Biochemist: How does an antibody grip a site where greasy side chains lie between positive charges, beside a strand whose backbone needs hydrogen-bond partners? That is the problem posed by FeoA1 from Rhodospirillales.

The target sequence is: MTHQELDGIVTLADLLPSQEAEIVRIETDDTVFKRRMQSLGVVLGTRVSLHRSAPLGDPRIYTLMGYSLGLRNAEARQIRVRVK

The starting antibody Fv is: VH: QVQLQESGPGLVKPSETLSLTCTVSGGSIDDGLYSWGWIRQPPGKGLEWIGSILSNDITTYNPSLKSRVTISVDTSKNQFSLKMNSMTAADTAVYYCARADPYQDDSGIYIFGHAFAYWGQGTLVTVSS VL: QSALTQPPSVSGAPGQRVAISCTGSSANIGAGNEVHWYQQLPRTAPKLLIYGDDKRPSGVPDRFSGSQSGTSASLVITGLQPEDEADYFCQSFLIRKATRVFGTGTKVTVL

Structural biologist: Nothing here is measured; the structures and outcomes are all computed predictions. H: and L: mark the binder's heavy and light chains, residues without a prefix are the target's, and numbering is sequential along each chain. Each step edits the incumbent, the best design so far, and only improvements carry forward.

Biochemist: Do H:T60A and L:F93L together hurt or help binding?

Structural biologist: They are predicted to hurt. In CDR-L3, L:F93 rests against Y67, whereas leucine finds no steady partner. Alanine at H:60 only grazes G66, where threonine packs. Both smaller side chains give up contact, so either could be responsible.

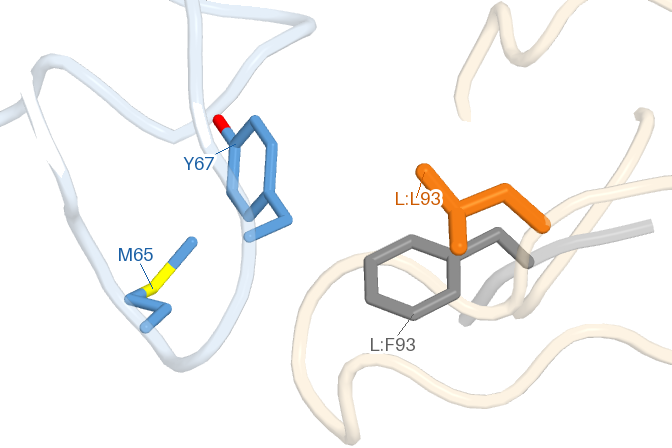
L:F93L beside M65 and Y67, with the old side chain gray, the new one orange and target residues blue. Each close-up shows one of several predicted models, with close polar atoms joined by dashes; some don't hold up in repeat predictions, and the text doesn't count them.

Biochemist: Is the version with H:L33M, H:I58V and L:E34W a better binder than the incumbent?

Structural biologist: No, it is predicted to be poorer. Tryptophan at L:34 reaches L40 but gives up glutamate's salt bridge to R36, which I suspect is the main cost. H:V58 keeps T63 and adds G66, while H:33 hardly meets I61 with either side chain.

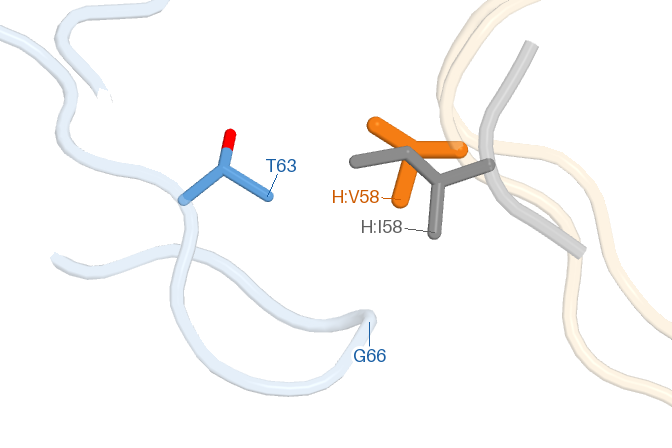
H:I58V beside target T63 and G66.

Biochemist: Is the binder worse after H:D105F?

Structural biologist: No, predicted binding is about the same, so the incumbent stays. This CDR-H3 residue trades its salt bridge with R36 for a backbone hydrogen bond to it and packing against R36 and L40, and the pose shifts. The new contacts may offset the lost charge pair.

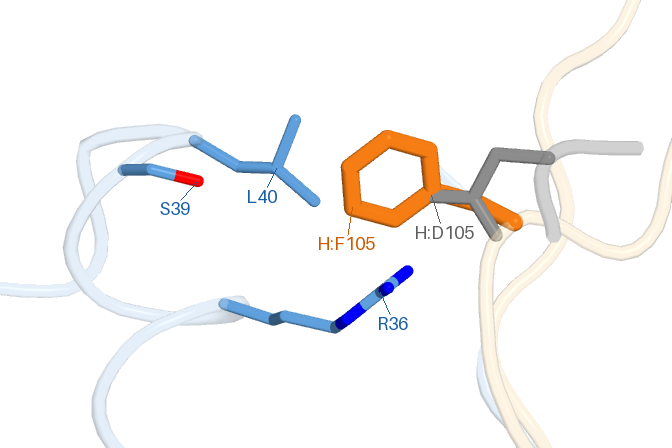
H:D105F with target R36, S39 and L40.

Biochemist: Is H:N56T with H:I109G worth pursuing?

Structural biologist: No, it is expected to bind far worse. In the incumbent, H:N56 lies against H51, and H:I109 against M37 and L71. The variant cannot be placed reliably, so its contacts are unknown. Stripping a side chain from that hydrophobic patch is a plausible cause, though the edits aren't separated.

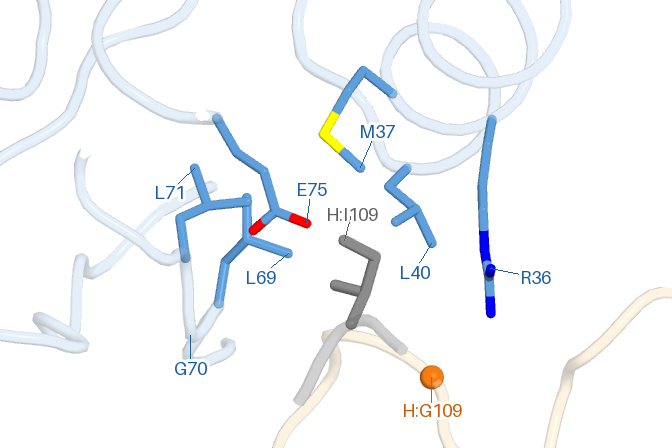
H:I109G amid target residues including M37, L40 and L71.

Biochemist: Does H:G32Y hurt binding?

Structural biologist: No, it helps greatly in the prediction, and this becomes the incumbent. The CDR-H1 glycine offers only a backbone hydrogen bond to H51; tyrosine instead lies against R52 and I61. Its broad ring probably covers surface that glycine leaves bare, and aromatic rings suit both arginine and aliphatic neighbours.

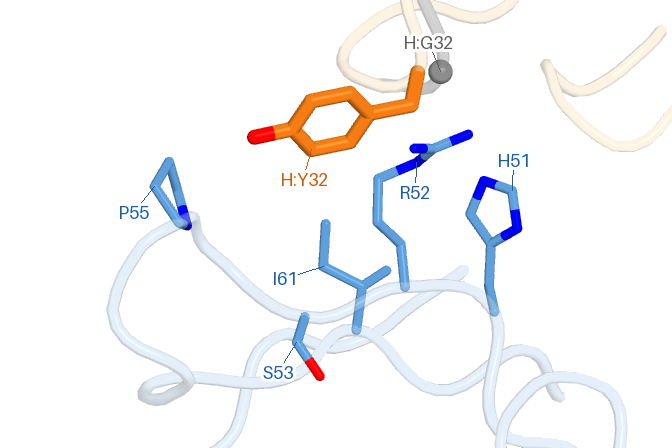
H:G32Y near target H51, R52 and I61.

Biochemist: Do H:F112I and L:E34I help or hurt?

Structural biologist: They hurt predicted binding badly. Isoleucine at H:112 still meets I61, S68 and L69, but the backbone-to-backbone hydrogen bond with S68 disappears. Isoleucine at L:34 cannot form the salt bridge to R36. Strand pairing and charge pairing suffer together, so I can't divide the blame.

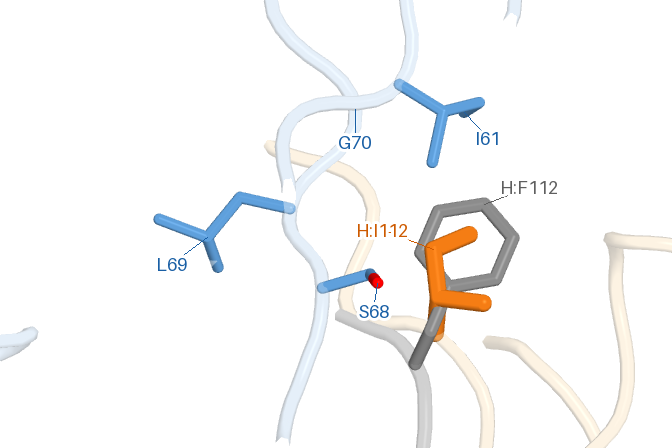
H:F112I against target I61, S68, L69 and G70.

Biochemist: Do H:Y32Q and H:N56Q make a better binder than the incumbent?

Structural biologist: No, a far poorer one, as modelled. Glutamine at H:32 leaves R52 and I61 for S53. In CDR-H2, H:N56 packs against H51 and hydrogen-bonds to T63, while glutamine holds neither. Its extra methylene may misplace the amide, compounding the loss of the ring.

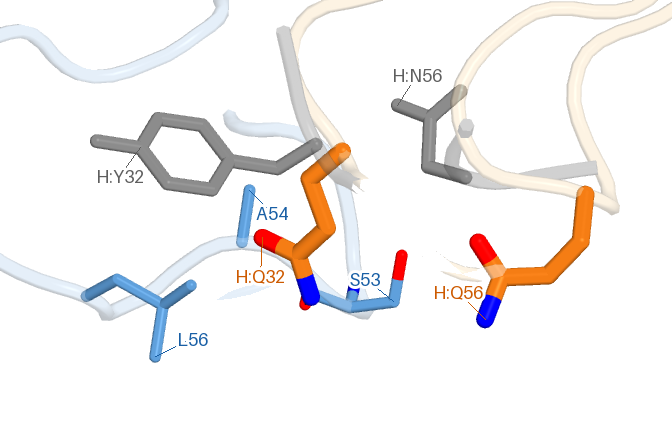
H:Y32Q and H:N56Q near target S53, A54 and L56, with the old binder laid onto the new pose.

Biochemist: Is binding worse after H:D105V and L:F93L?

Structural biologist: Yes, it is predicted to be far worse. Valine loses the salt bridge and scarcely reaches R36; unlike the earlier phenylalanine, it supplies no packing in exchange. Leucine at L:93 keeps contact with Y67 this time, though it may still contribute, and H:L54 comes away from G66 and Y67.

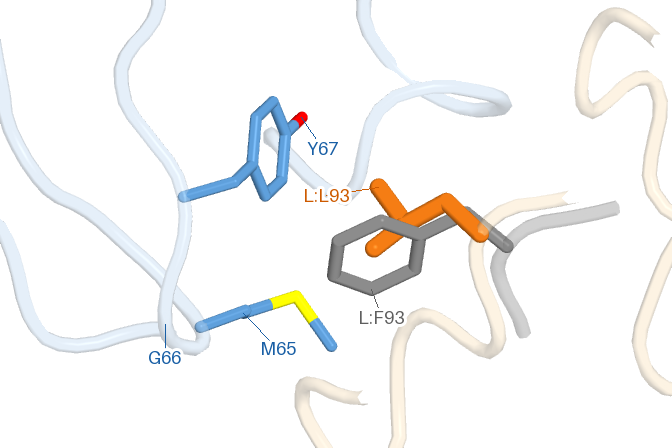
L:F93L with target M65, G66 and Y67.

Biochemist: Is the variant with H:Y32H and L:A31D worth pursuing?

Structural biologist: No, its computed binding is much weaker. Histidine keeps I61 but not R52, and the hydrogen bond from H:N56 to T63 goes too. L:31 only brushes S39 before and after. The smaller ring may cover too little, but I can't rule out the aspartate.

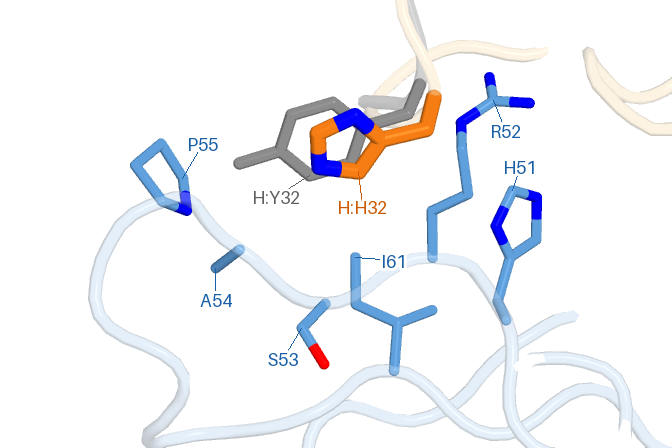
H:Y32H near target R52, P55 and I61.

Biochemist: Does L:A31Q alone hurt binding?

Structural biologist: Yes, it is predicted to hurt. Alanine and glutamine both just skim S39, so the contacts don't explain it. Since this CDR-L1 position matters alone, the previous loss cannot safely be pinned on histidine.

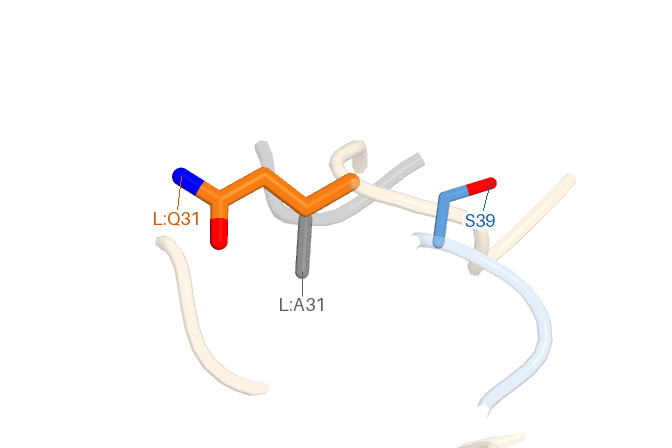
L:A31Q beside target S39.

Biochemist: What about H:S55D, H:I109L and L:I95V: do they hurt or help?

Structural biologist: They hurt a great deal in the prediction. Aspartate at H:55 keeps the hydrogen bond to H51 and gains a salt bridge with R52, but neighbouring H:N56 loses H51 and T63. Leucine at H:109 holds M37 without L71, and valine at L:95 lets go of M65. A new charge pair apparently cannot repay those losses.

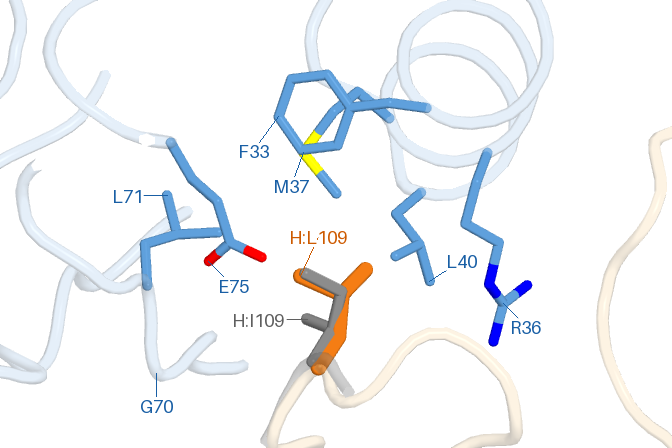
H:I109L among target residues including M37, L40 and L71.

Biochemist: Is the version with H:S107L and L:E34D a better binder than the incumbent?

Structural biologist: Yes, it is predicted to be better, and both edits carry forward. Serine at H:107 hardly reaches R36, whereas leucine settles against V32 and R36 on the helix. The shorter acid at L:34 preserves its salt bridge to R36, and H:I111 gains Y67. Added nonpolar contact is a likely reason, though neither edit appears alone.

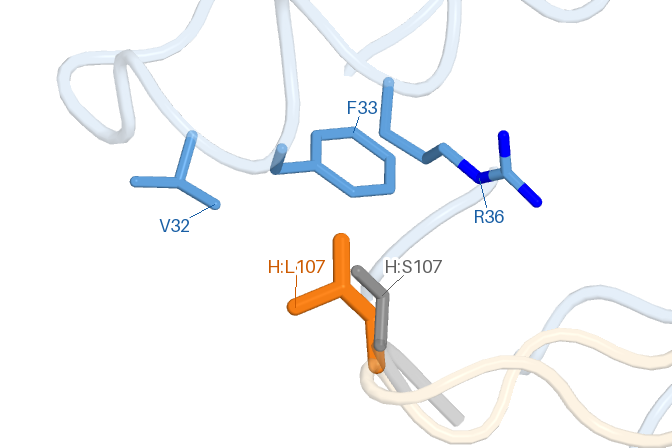
H:S107L beside target V32, F33 and R36.

Biochemist: Is the binder worse after H:F112Y?

Structural biologist: No, it is expected to bind about the same, and phenylalanine stays. Either ring lies against I61, S68 and L69, with the backbone hydrogen bond to S68 intact. The hydroxyl seems to be tolerated without adding anything.

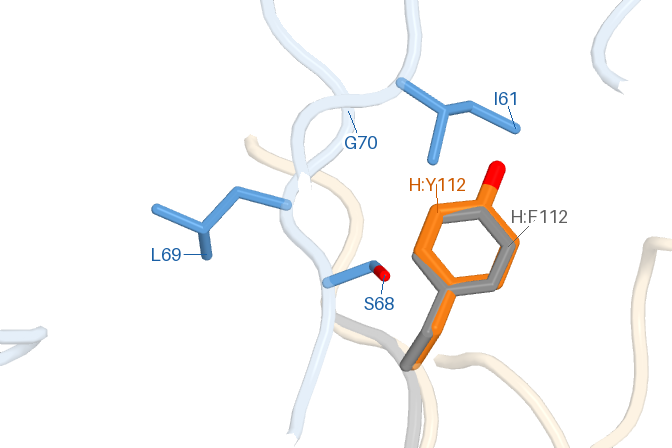
H:F112Y against target I61, S68, L69 and G70.

Biochemist: Is the combination of H:Y32I, H:N56D and L:R100P worth pursuing?

Structural biologist: No, its predicted binding is worse. Isoleucine at H:32 only grazes S53 and I61, and proline removes the hydrogen bond from L:R100 to the backbone of G66. Aspartate at H:56 retains H51 and T63, so the other two edits look the likelier causes.

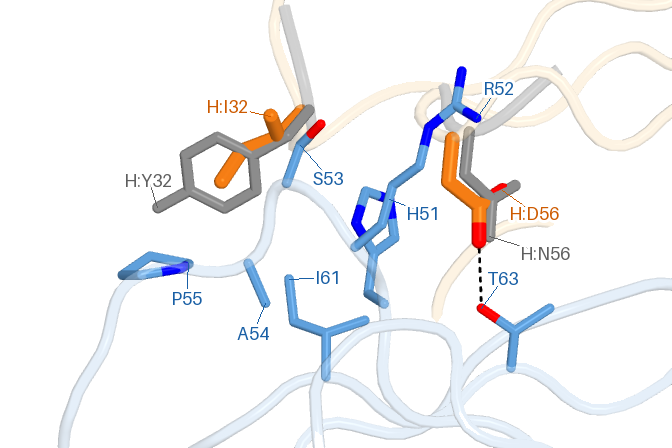
H:Y32I and H:N56D near target H51, R52, I61 and T63.

Biochemist: Do H:Y110W, L:N33V and L:I95L hurt binding?

Structural biologist: No, they are predicted to help, and all three join the incumbent. Tryptophan keeps tyrosine's packing and backbone pairing with G70, and L:33 remains marginal to S39. Leucine at L:95 retains M65 but releases L40 and Y67. Elsewhere H:I109 picks up L40 and L:F93 picks up M65, while H:Y32 leaves R52. The hydrophobic packing may be better shared out, but the contacts single out no edit.

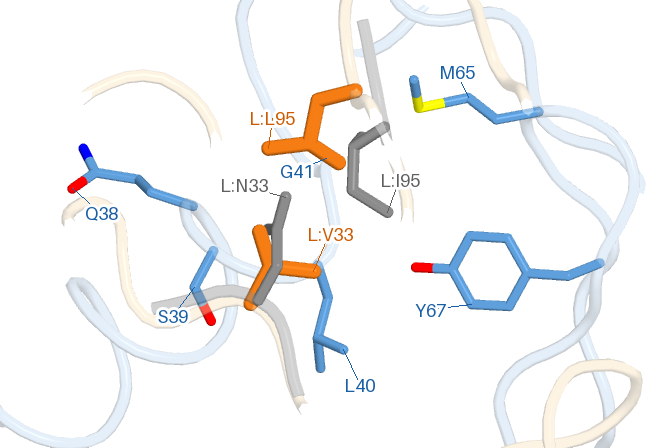
L:I95L and L:N33V near target S39, L40, M65 and Y67.

Biochemist: Is the binder worse after H:N56R, H:D105E and L:F93L?

Structural biologist: Yes, far worse by prediction. Arginine at H:56 gives up H51 and T63 and brings a positive charge close to R52, probably causing repulsion. Glutamate at H:105 keeps the salt bridge to R36 but not the packing, and leucine at L:93 keeps Y67 but loses M65. All three may contribute.

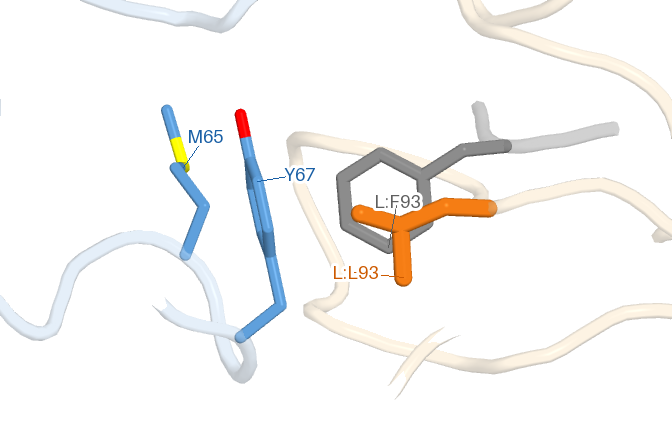
L:F93L beside target M65 and Y67.

Biochemist: Which design comes out best overall?

Structural biologist: The one carrying H:G32Y, H:S107L, H:Y110W, L:N33V, L:E34D and L:I95L. It is predicted to bind far better than the start, with a confidently modelled interface.

Its sequence is: VH: QVQLQESGPGLVKPSETLSLTCTVSGGSIDDYLYSWGWIRQPPGKGLEWIGSILSNDITTYNPSLKSRVTISVDTSKNQFSLKMNSMTAADTAVYYCARADPYQDDLGIWIFGHAFAYWGQGTLVTVSS VL: QSALTQPPSVSGAPGQRVAISCTGSSANIGAGVDVHWYQQLPRTAPKLLIYGDDKRPSGVPDRFSGSQSGTSASLVITGLQPEDEADYFCQSFLLRKATRVFGTGTKVTVL

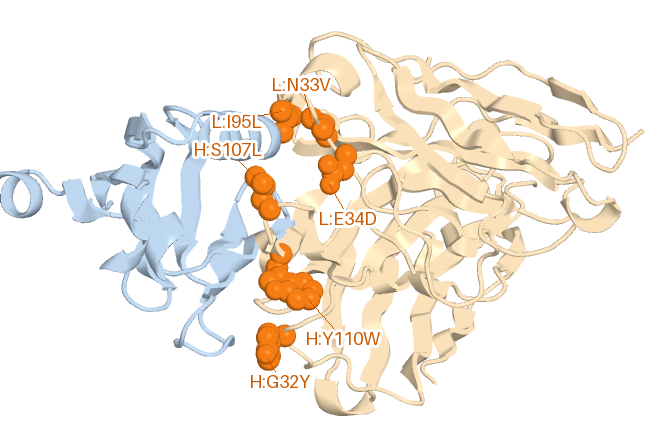
The whole final complex, with the target pale blue, the binder pale orange and side chains that differ from the start as orange spheres.

Biochemist: So what does this target want from a binder?

Structural biologist: The predictions favor a CDR-H3 that pairs its backbone with S68 and G70 and carries aromatic rings there: tryptophan at H:110 in the best design, and phenylalanine or tyrosine at H:112. Beside them, H:L107, H:I109 and H:I111 cover the helix around V32, M37 and L40, while L:F93 and L:L95 cover the M65 and Y67 patch. The clearest single gain is tyrosine at H:32, over I61.

For polar contacts, they favor acids at L:34 and H:105 facing R36, although phenylalanine can stand in at H:105. They also favor a short hydrogen-bonding side chain such as asparagine at H:56, between H51 and T63.

They argue against glutamine at L:31. Less certainly, because these edits come in combinations, they argue against a positive charge near R52, removing the acid at L:34, and replacing H:Y32, H:I109 or L:F93. A new salt bridge is no guarantee of better predicted binding when the packing around it is lost.